An arginine in a loop of the target, a YlxR family protein from Arthrobacter, lies against side chains from both the second and fourth helices of a 92-residue minibinder. It stands out in a site that is full of arginines.

Target sequence: MQQRAPEAAPPQRTCIGCRRREDQAVLLRLAVEEIGGVATVVVDPVRRRPGRGAWMHHEPECVELAVKRHAFGRAFRAKVDSSAVVDQFRAHDEAATTAGPRHTNRPT

Starting binder sequence: SFDDYDNMTASELVRFFYEYPISAPDELRYFADHVLSAPDLTRDDLERLLKVVSIMVSHMELENPGNWDEWDRRWFEVLIYFRDELRRRLGQ

The predicted pose of the binder on its target:
């Protein structure tokens, strides 16, 4: 009779936004794909994309911290276009938030 | 703990560094010391590592250091340490 080894704990990774160390299962994997000749940050939820991966909470706060901290370029060691991921997270947050912007007049 | 590095060859460590962005200063320091101690590390490995580390340093040099917190400063110190050790090994 063959004994099964204890299930290994999931690896820990650091969120590039908030810099907290978490079980990998809690974090969303980000990867880079070349789209139209541009190195583009994409979400890799099933963790199947080859190449460099970075990890981040699926939270609006962590996306905003990653933007503020230049975390995408640092993590991927390149000039990357993160706008689609940022917009995706912001659009999700705005859909959950019903407060719309008020009318804004021209400056001054 | 960074025990996973203890079981990797030099080639595996270099591939890991290319494929997985280490995101903590203490982990980066541990990784740097570990890979530099690997007996099977080749000159090609050193050149590949130096290329990436130099890019990471250059990226941070374009930032405003006045915006760095203690974490950022420590991260940059480790990058400079790693780059300087790689350069020394390559005679640069």
């Amino acid at each position: 009779m063959q004994q099964r080894a204890p299930e290994a704990a999931p690896p820990q990774r650091t969120c590039i936004g908030c810099r907290r160390r978490e079980d990998q299962a809690v974090l969303l994997r980000l990867a880079v794909e070349e789209i139209g000749g541009v190195a583009t940050v994409v979400v890799d939820p099933v963790r199947r994309r080859p190449g460099r991966g970075a990890w981040m909470h699926h939270e609006p706060e962590c996306v905003e911290l990653a933007v503020k901290r230049h975390a995408f370029g640092r993590a991927f060691r390149a000039k990357v276009d993160s706008s689609a991921v940022v917009d995706q997270f912001r659009a999700h947050d705005e859909a959950a938030t019903t407060a719309g912007p008020r009318h804004t007049n021209r400056p001054t | 703990s960074f025990d996973d590095y203890d079981n990797m060859t030099a080639s595996e460590l270099v591939r890991f560094f290319y494929e997985y962005p280490i995101s903590a200063p203490d982990e980066l320091r541990y990784f740097a010391d570990h890979v530099l101690s690997a007996p099977d590390l080749t000159r090609d490995d050193l050149e590949r590592l130096l290329k990436v580390v130099s890019i990471m340093v250059s990226h941070m040099e374009l930032e405003n250091p006045g915006n760095w917190d203690e974490w950022d400063r420590r991260w940059f110190e480790v990058l400079i340490y790693f780059r300087d050790e790689l350069r020394r090994r390559l005679g640069q």

That residue is Arg77. It and all other numbered arginines below belong to the target, while every edit is to the binder. Each round modifies the parent, the best design so far, and is compared with it. All structures and effects on binding come from computation, with nothing measured experimentally.

## Round 1: positions 17, 27, 69 and 72

The edits are phenylalanine 17 to tyrosine, glutamate 27 to glutamine, aspartate 69 to serine and aspartate 72 to glutamate. Phe17 contacts Arg77, while salt bridges join Glu27 to Arg21, Asp69 to Arg19, and Asp72 to Arg19 and Arg74. The variant is predicted to bind more weakly, and its placement is uncertain. Neutralizing acids that face arginines is a plausible cause, though no edit is isolated.

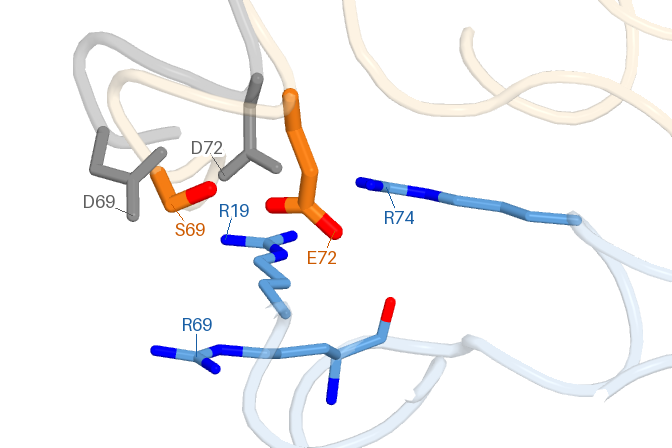
Aspartate 72 to glutamate and aspartate 69 to serine, overlaid on the parent's pose near Arg19 and Arg74, with old side chains gray, new ones orange and target residues blue. Each close-up shows one of several predicted models, with close polar atoms joined by dashes; some don't hold up in repeat predictions, and the text doesn't count them.

## Round 2: position 5

Tyrosine 5 to phenylalanine removes a hydroxyl from a helix 1 residue with no lasting target contact. The predicted effect is negative. No reliable bound structure emerges, and the contacts do not explain the loss.

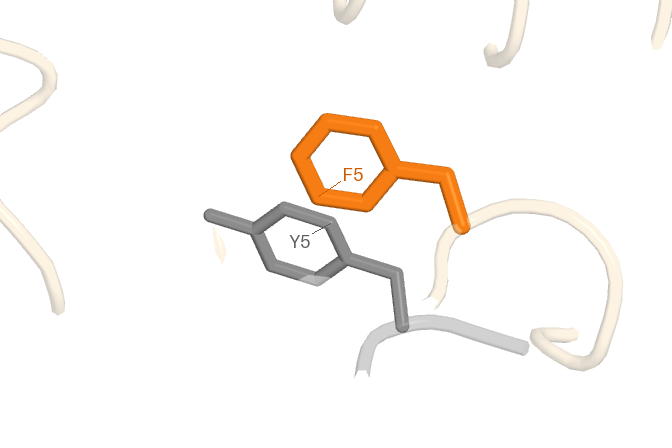
Tyrosine 5 to phenylalanine, with no target residue near enough to show.

## Round 3: position 52

Valine 52 to tryptophan enlarges a helix 4 side chain that rests against Arg77. The edit is predicted to impair binding. The variant cannot be placed with confidence, but the indole may be too bulky here.

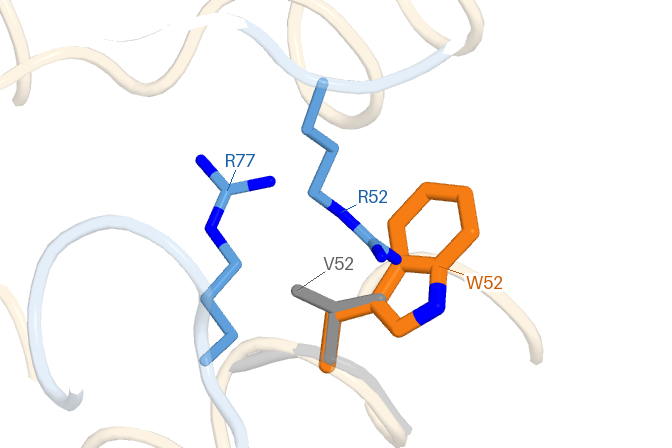
Valine 52 to tryptophan, overlaid on the parent's pose near Arg52 and Arg77.

## Round 4: position 59

Histidine 59 to methionine changes a helix 4 residue that touches the target's Ala78. This variant is predicted to bind more tightly and becomes the parent. Met59 keeps that contact and also reaches the target's Gly73 and Arg77, probably because a flexible nonpolar chain follows the surface better than a polar ring.

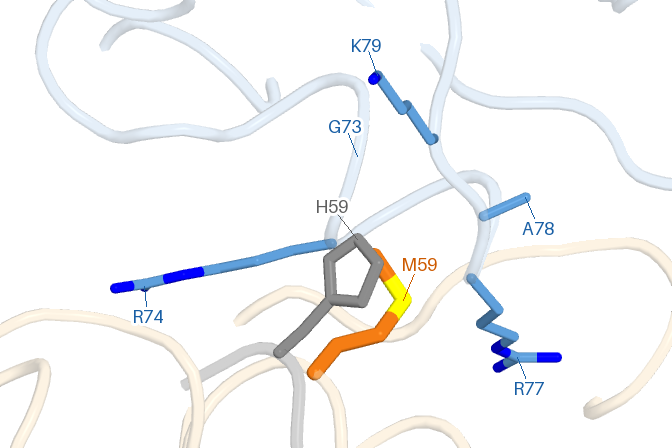
Histidine 59 to methionine beside the target's Gly73, Arg77 and Ala78.

## Round 5: positions 20 and 63

Tyrosine 20 to isoleucine accompanies glutamate 63 to phenylalanine, both in loops. Tyr20 lies against Arg13, while Glu63 touches the target's His70 and pairs with Arg74. The result is expected to be a much weaker binder, with no dependable model of the complex. Removing the acid from a salt bridge may contribute, but either edit could be responsible.

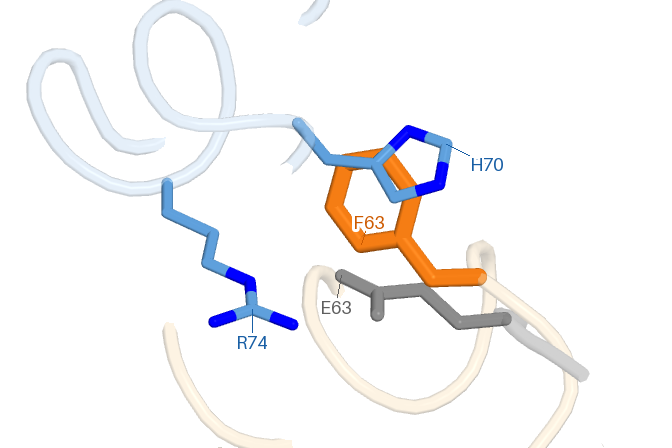
Glutamate 63 to phenylalanine, overlaid on the parent's pose near the target's His70 and Arg74.

## Round 6: position 20

Tyrosine 20 to arginine replaces the ring beside Arg13 with a positive side chain. The variant is predicted to bind far worse. Its contacts are uncertain, but repulsion from Arg13 is a reasonable inference.

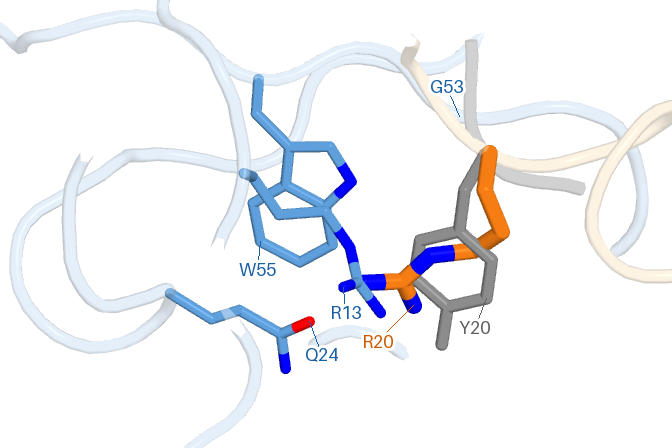
Tyrosine 20 to arginine, overlaid on the parent's pose near the target's Arg13 and Trp55.

## Round 7: position 4

Aspartate 4 to glutamate lengthens a helix 1 acid that has no steady partner on the target. The predicted effect is strongly positive, and the edit is carried forward. Glu4 forms a salt bridge with Arg13. Since the charge is unchanged, the extra methylene probably supplies the necessary reach.

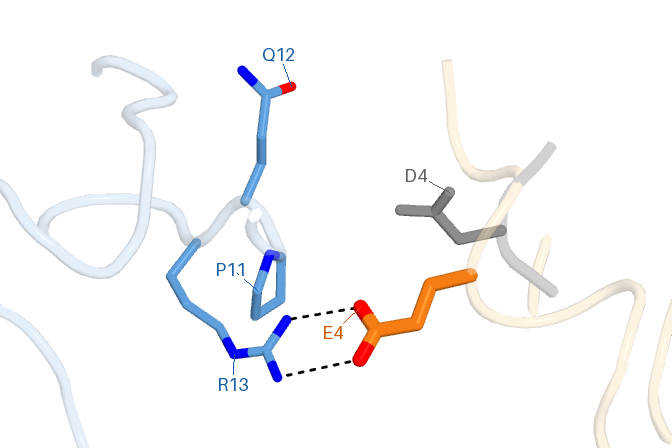
Aspartate 4 to glutamate beside the target's Pro11, Gln12 and Arg13.

## Round 8: positions 4, 59, 60 and 63

This round combines glutamate 4 to aspartate, methionine 59 to glutamate, methionine 60 to serine and glutamate 63 to serine. Glu4 pairs with Arg13, Met59 covers the target's Gly73, Arg77 and Ala78, Met60 grazes Arg74, and Glu63 pairs with Arg74. The combination is predicted to bind much more weakly and has no trustworthy pose. Giving up salt bridges and nonpolar packing together likely explains this.

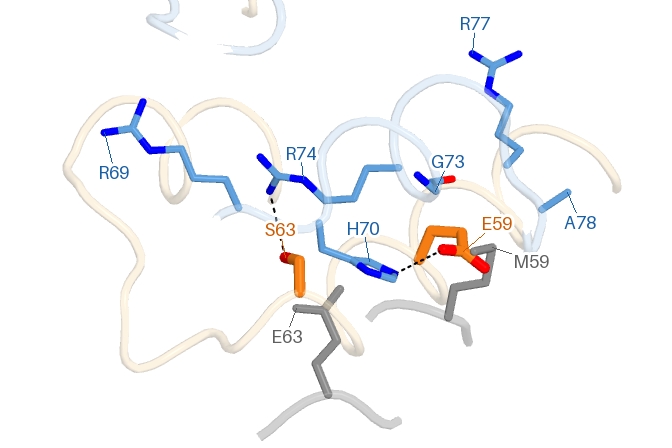
Methionine 59 to glutamate and glutamate 63 to serine near the target's His70, Arg74, Arg77 and Ala78.

## Round 9: position 56

Methionine 56 to tryptophan alters another helix 4 residue lying against Arg77. It is predicted to impair binding severely. Yet Trp56 still touches Arg77 and hydrogen-bonds to the backbone of Arg74, and the binder's Met60 now settles against Arg74. These contacts leave the loss unexplained.

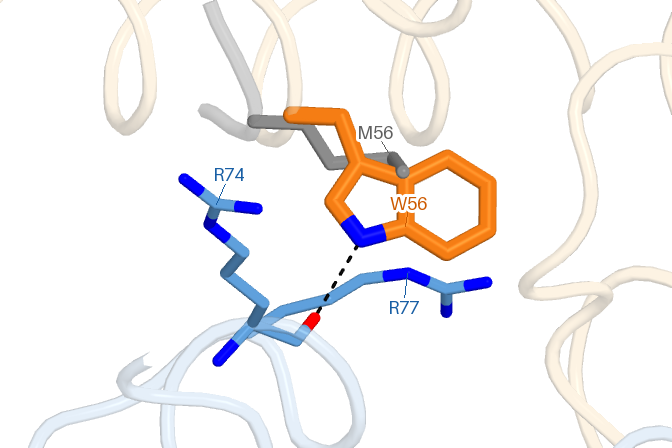
Methionine 56 to tryptophan beside Arg74 and Arg77.

## Round 10: position 24

Alanine 24 to glycine removes a loop methyl group that only brushes the target's Thr14. The predicted effect is strongly negative. Gly24 has no stable contact, and although the binder's Glu63 gains the target's His70, its Phe2 leaves Arg21 and its Glu4 and Phe16 leave Arg13. Glycine may loosen the loop and unsettle this side of the interface.

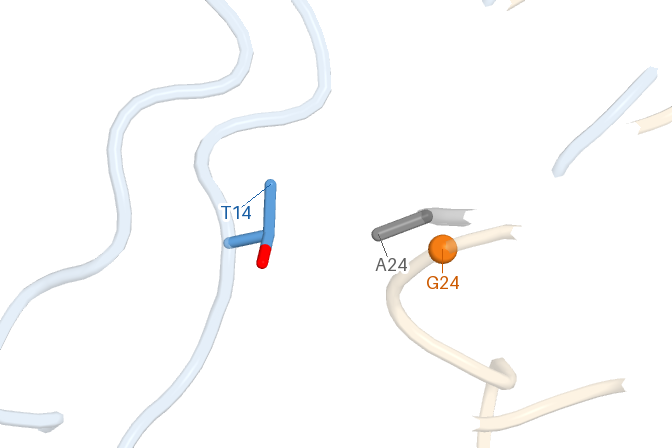
Alanine 24 to glycine beside the target's Thr14.

## Round 11: positions 20 and 59

Tyrosine 20 to tryptophan comes with methionine 59 to tryptophan. In this parent, Tyr20 rests on the target's Trp55, and Met59 on its Gly73, Arg77 and Ala78. The pair is predicted to bind much worse. Trp20 stays on Trp55, while Trp59 hydrogen-bonds to the Arg77 backbone but leaves Gly73. The binder's Pro21 and Val52 lose the target's Ala75 and Arg77, respectively, suggesting that added bulk disturbs the fit.

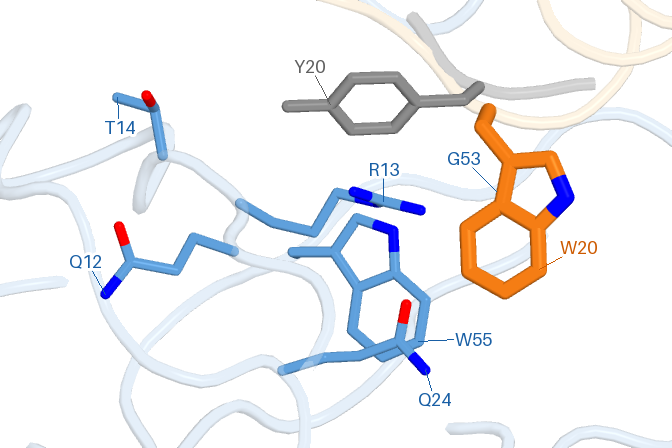
Tyrosine 20 to tryptophan near the target's Arg13 and Trp55.

## Round 12: positions 20 and 67

The edits are tyrosine 20 to glutamate and asparagine 67 to glutamate. Tyr20 touches the target's Trp55, whereas Asn67, also in a loop, has no persistent partner. The variant is predicted to bind better and takes over as parent. Glu20 forms a salt bridge with Arg13 and a hydrogen bond to Trp55, while Glu67 merely skims the target's His70. The binder's Phe17 and Ser23 also pick up the target's Arg52 and Thr14, respectively. The contacts point toward Glu20, but neither edit is tested alone.

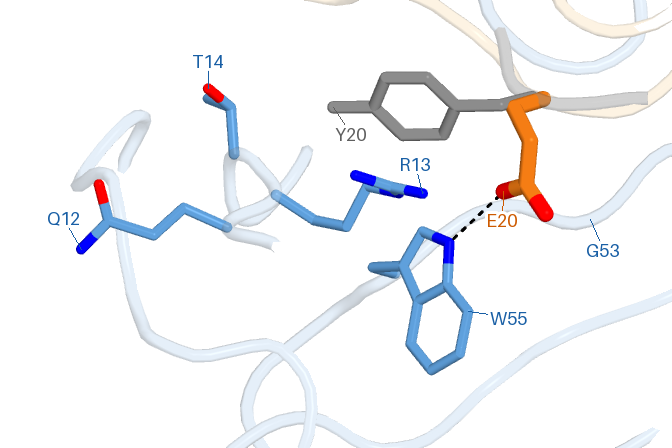
Tyrosine 20 to glutamate near the target's Arg13 and Trp55.

## Round 13: positions 18 and 23

Tyrosine 18 to glutamate is paired with serine 23 to isoleucine. The backbone of Tyr18, in helix 2, hydrogen-bonds to Arg52, and the loop residue Ser23 touches the target's Thr14. Predicted binding is about the same, so the parent stays. Glu18 adds a backbone bond to Arg77 and Ile23 extends to the target's Ile16, but the binder's Phe17 loses its bond to Arg52 and its packing against Arg77. Gains and losses may cancel.

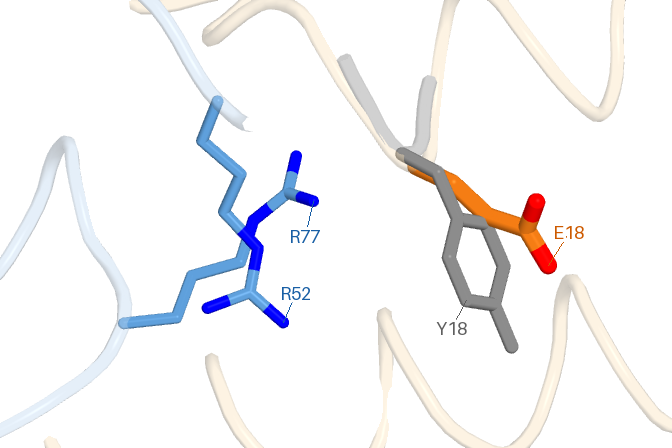
Tyrosine 18 to glutamate beside Arg52 and Arg77.

## Round 14: positions 18, 24, 55 and 75

Tyrosine 18 to glutamate returns with alanine 24 to aspartate, isoleucine 55 to glutamate and tryptophan 75 to leucine. Tyr18 has its backbone bond to Arg52, Ala24 brushes the target's Thr14, Ile55 in helix 4 grazes Arg77, and Trp75 in helix 5 lacks a steady target contact. The set is predicted to improve binding and is kept.

Glu55 lies along Arg77 and forms a salt bridge with it, a plausible but unisolated source of the gain. The Glu18 backbone bonds to Arg77 as the binder's Phe17 releases Arg52 and Arg77. Asp24 and Leu75 make only light contact, while the binder's Met60 and Glu63 settle against the target's Arg74 and His70, respectively.

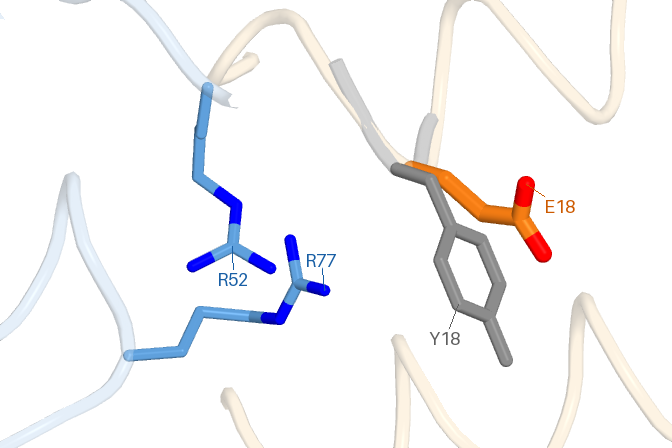
Tyrosine 18 to glutamate, shown with Arg52 and Arg77.

## Round 15: positions 18, 55, 60 and 69

The edits are glutamate 18 to lysine, glutamate 55 to leucine, methionine 60 to isoleucine and aspartate 69 to glutamine. Glu18 and Glu55 engage Arg77, Met60 rests on Arg74, and Asp69 pairs with Arg19. The variant is expected to be a weaker binder. The Lys18 backbone bonds to Arg52, Leu55 and Ile60 hardly reach their arginines, and Gln69 offers Arg19 a hydrogen bond in place of a salt bridge. Reduced charge complementarity is the likely cost.

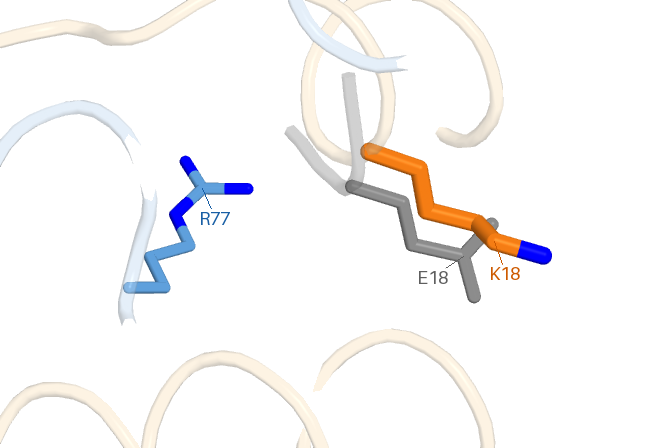
Glutamate 18 to lysine beside Arg77.

## Round 16: positions 1, 2, 16 and 52

Serine 1 to threonine joins phenylalanine 2 to leucine, phenylalanine 16 to serine and valine 52 to lysine. The Ser1 backbone and Phe2 contact Arg21, Phe16 lies against Arg13, and Val52 against Arg77. The variant is predicted to bind far more weakly. Thr1, Leu2 and Ser16 hold no steady contact. Lys52 still touches Arg77, but the binder's Glu55 loses its salt bridge there. Lost aromatic packing and a competing positive charge may both contribute.

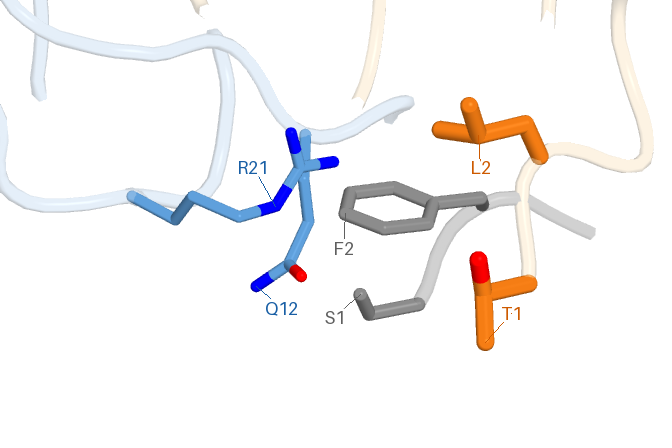
Serine 1 to threonine and phenylalanine 2 to leucine near the target's Gln12 and Arg21.

## What the predictions favor

The best design is the round 14 variant, which has a confidently modelled interface and is predicted to bind far more tightly than the start. It carries Glu4, Glu18, Glu20, Asp24, Glu55, Met59, Glu67 and Leu75.

Final binder sequence: SFDEYDNMTASELVRFFEEEPISDPDELRYFADHVLSAPDLTRDDLERLLKVVSEMVSMMELENPGEWDEWDRRLFEVLIYFRDELRRRLGQ

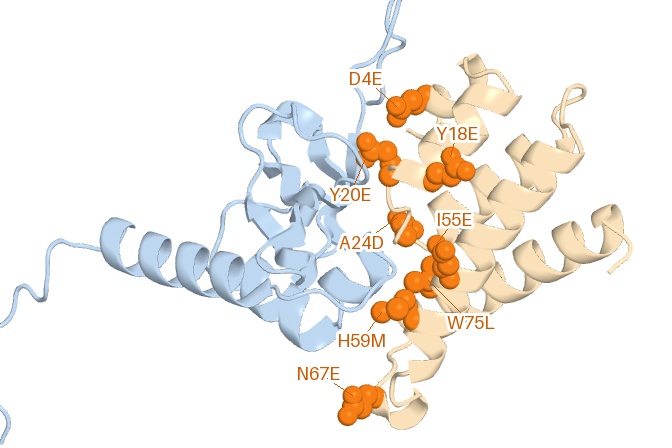
The final complex, with the target pale blue, the binder pale orange and side chains that differ from the start as orange spheres.

The predictions favor acids that reach the target's arginines: Glu4 and Glu20 for Arg13, Glu27 for Arg21, Glu55 for Arg77, Glu63 and Asp72 for Arg74, and Asp69 and Asp72 for Arg19. Only Glu4 is tested alone, and it suggests that length matters as well as charge.

They also favor packing against those same arginines, from the binder's aromatic Phe2, Phe16 and Trp71 and from modest or flexible nonpolar side chains on helix 4, namely Val52, Met56, Met59 and Met60. The binder's Glu19 backbone and Pro21 meet the target around Gly53 in both the starting and final designs.

The predictions argue against tryptophan at binder positions 52 and 56, and possibly 59, as well as arginine at 20, glycine at 24 and phenylalanine at 5. Combinations that strip away salt-bridging acids, or the rings at 2 and 16, are also expected to weaken binding.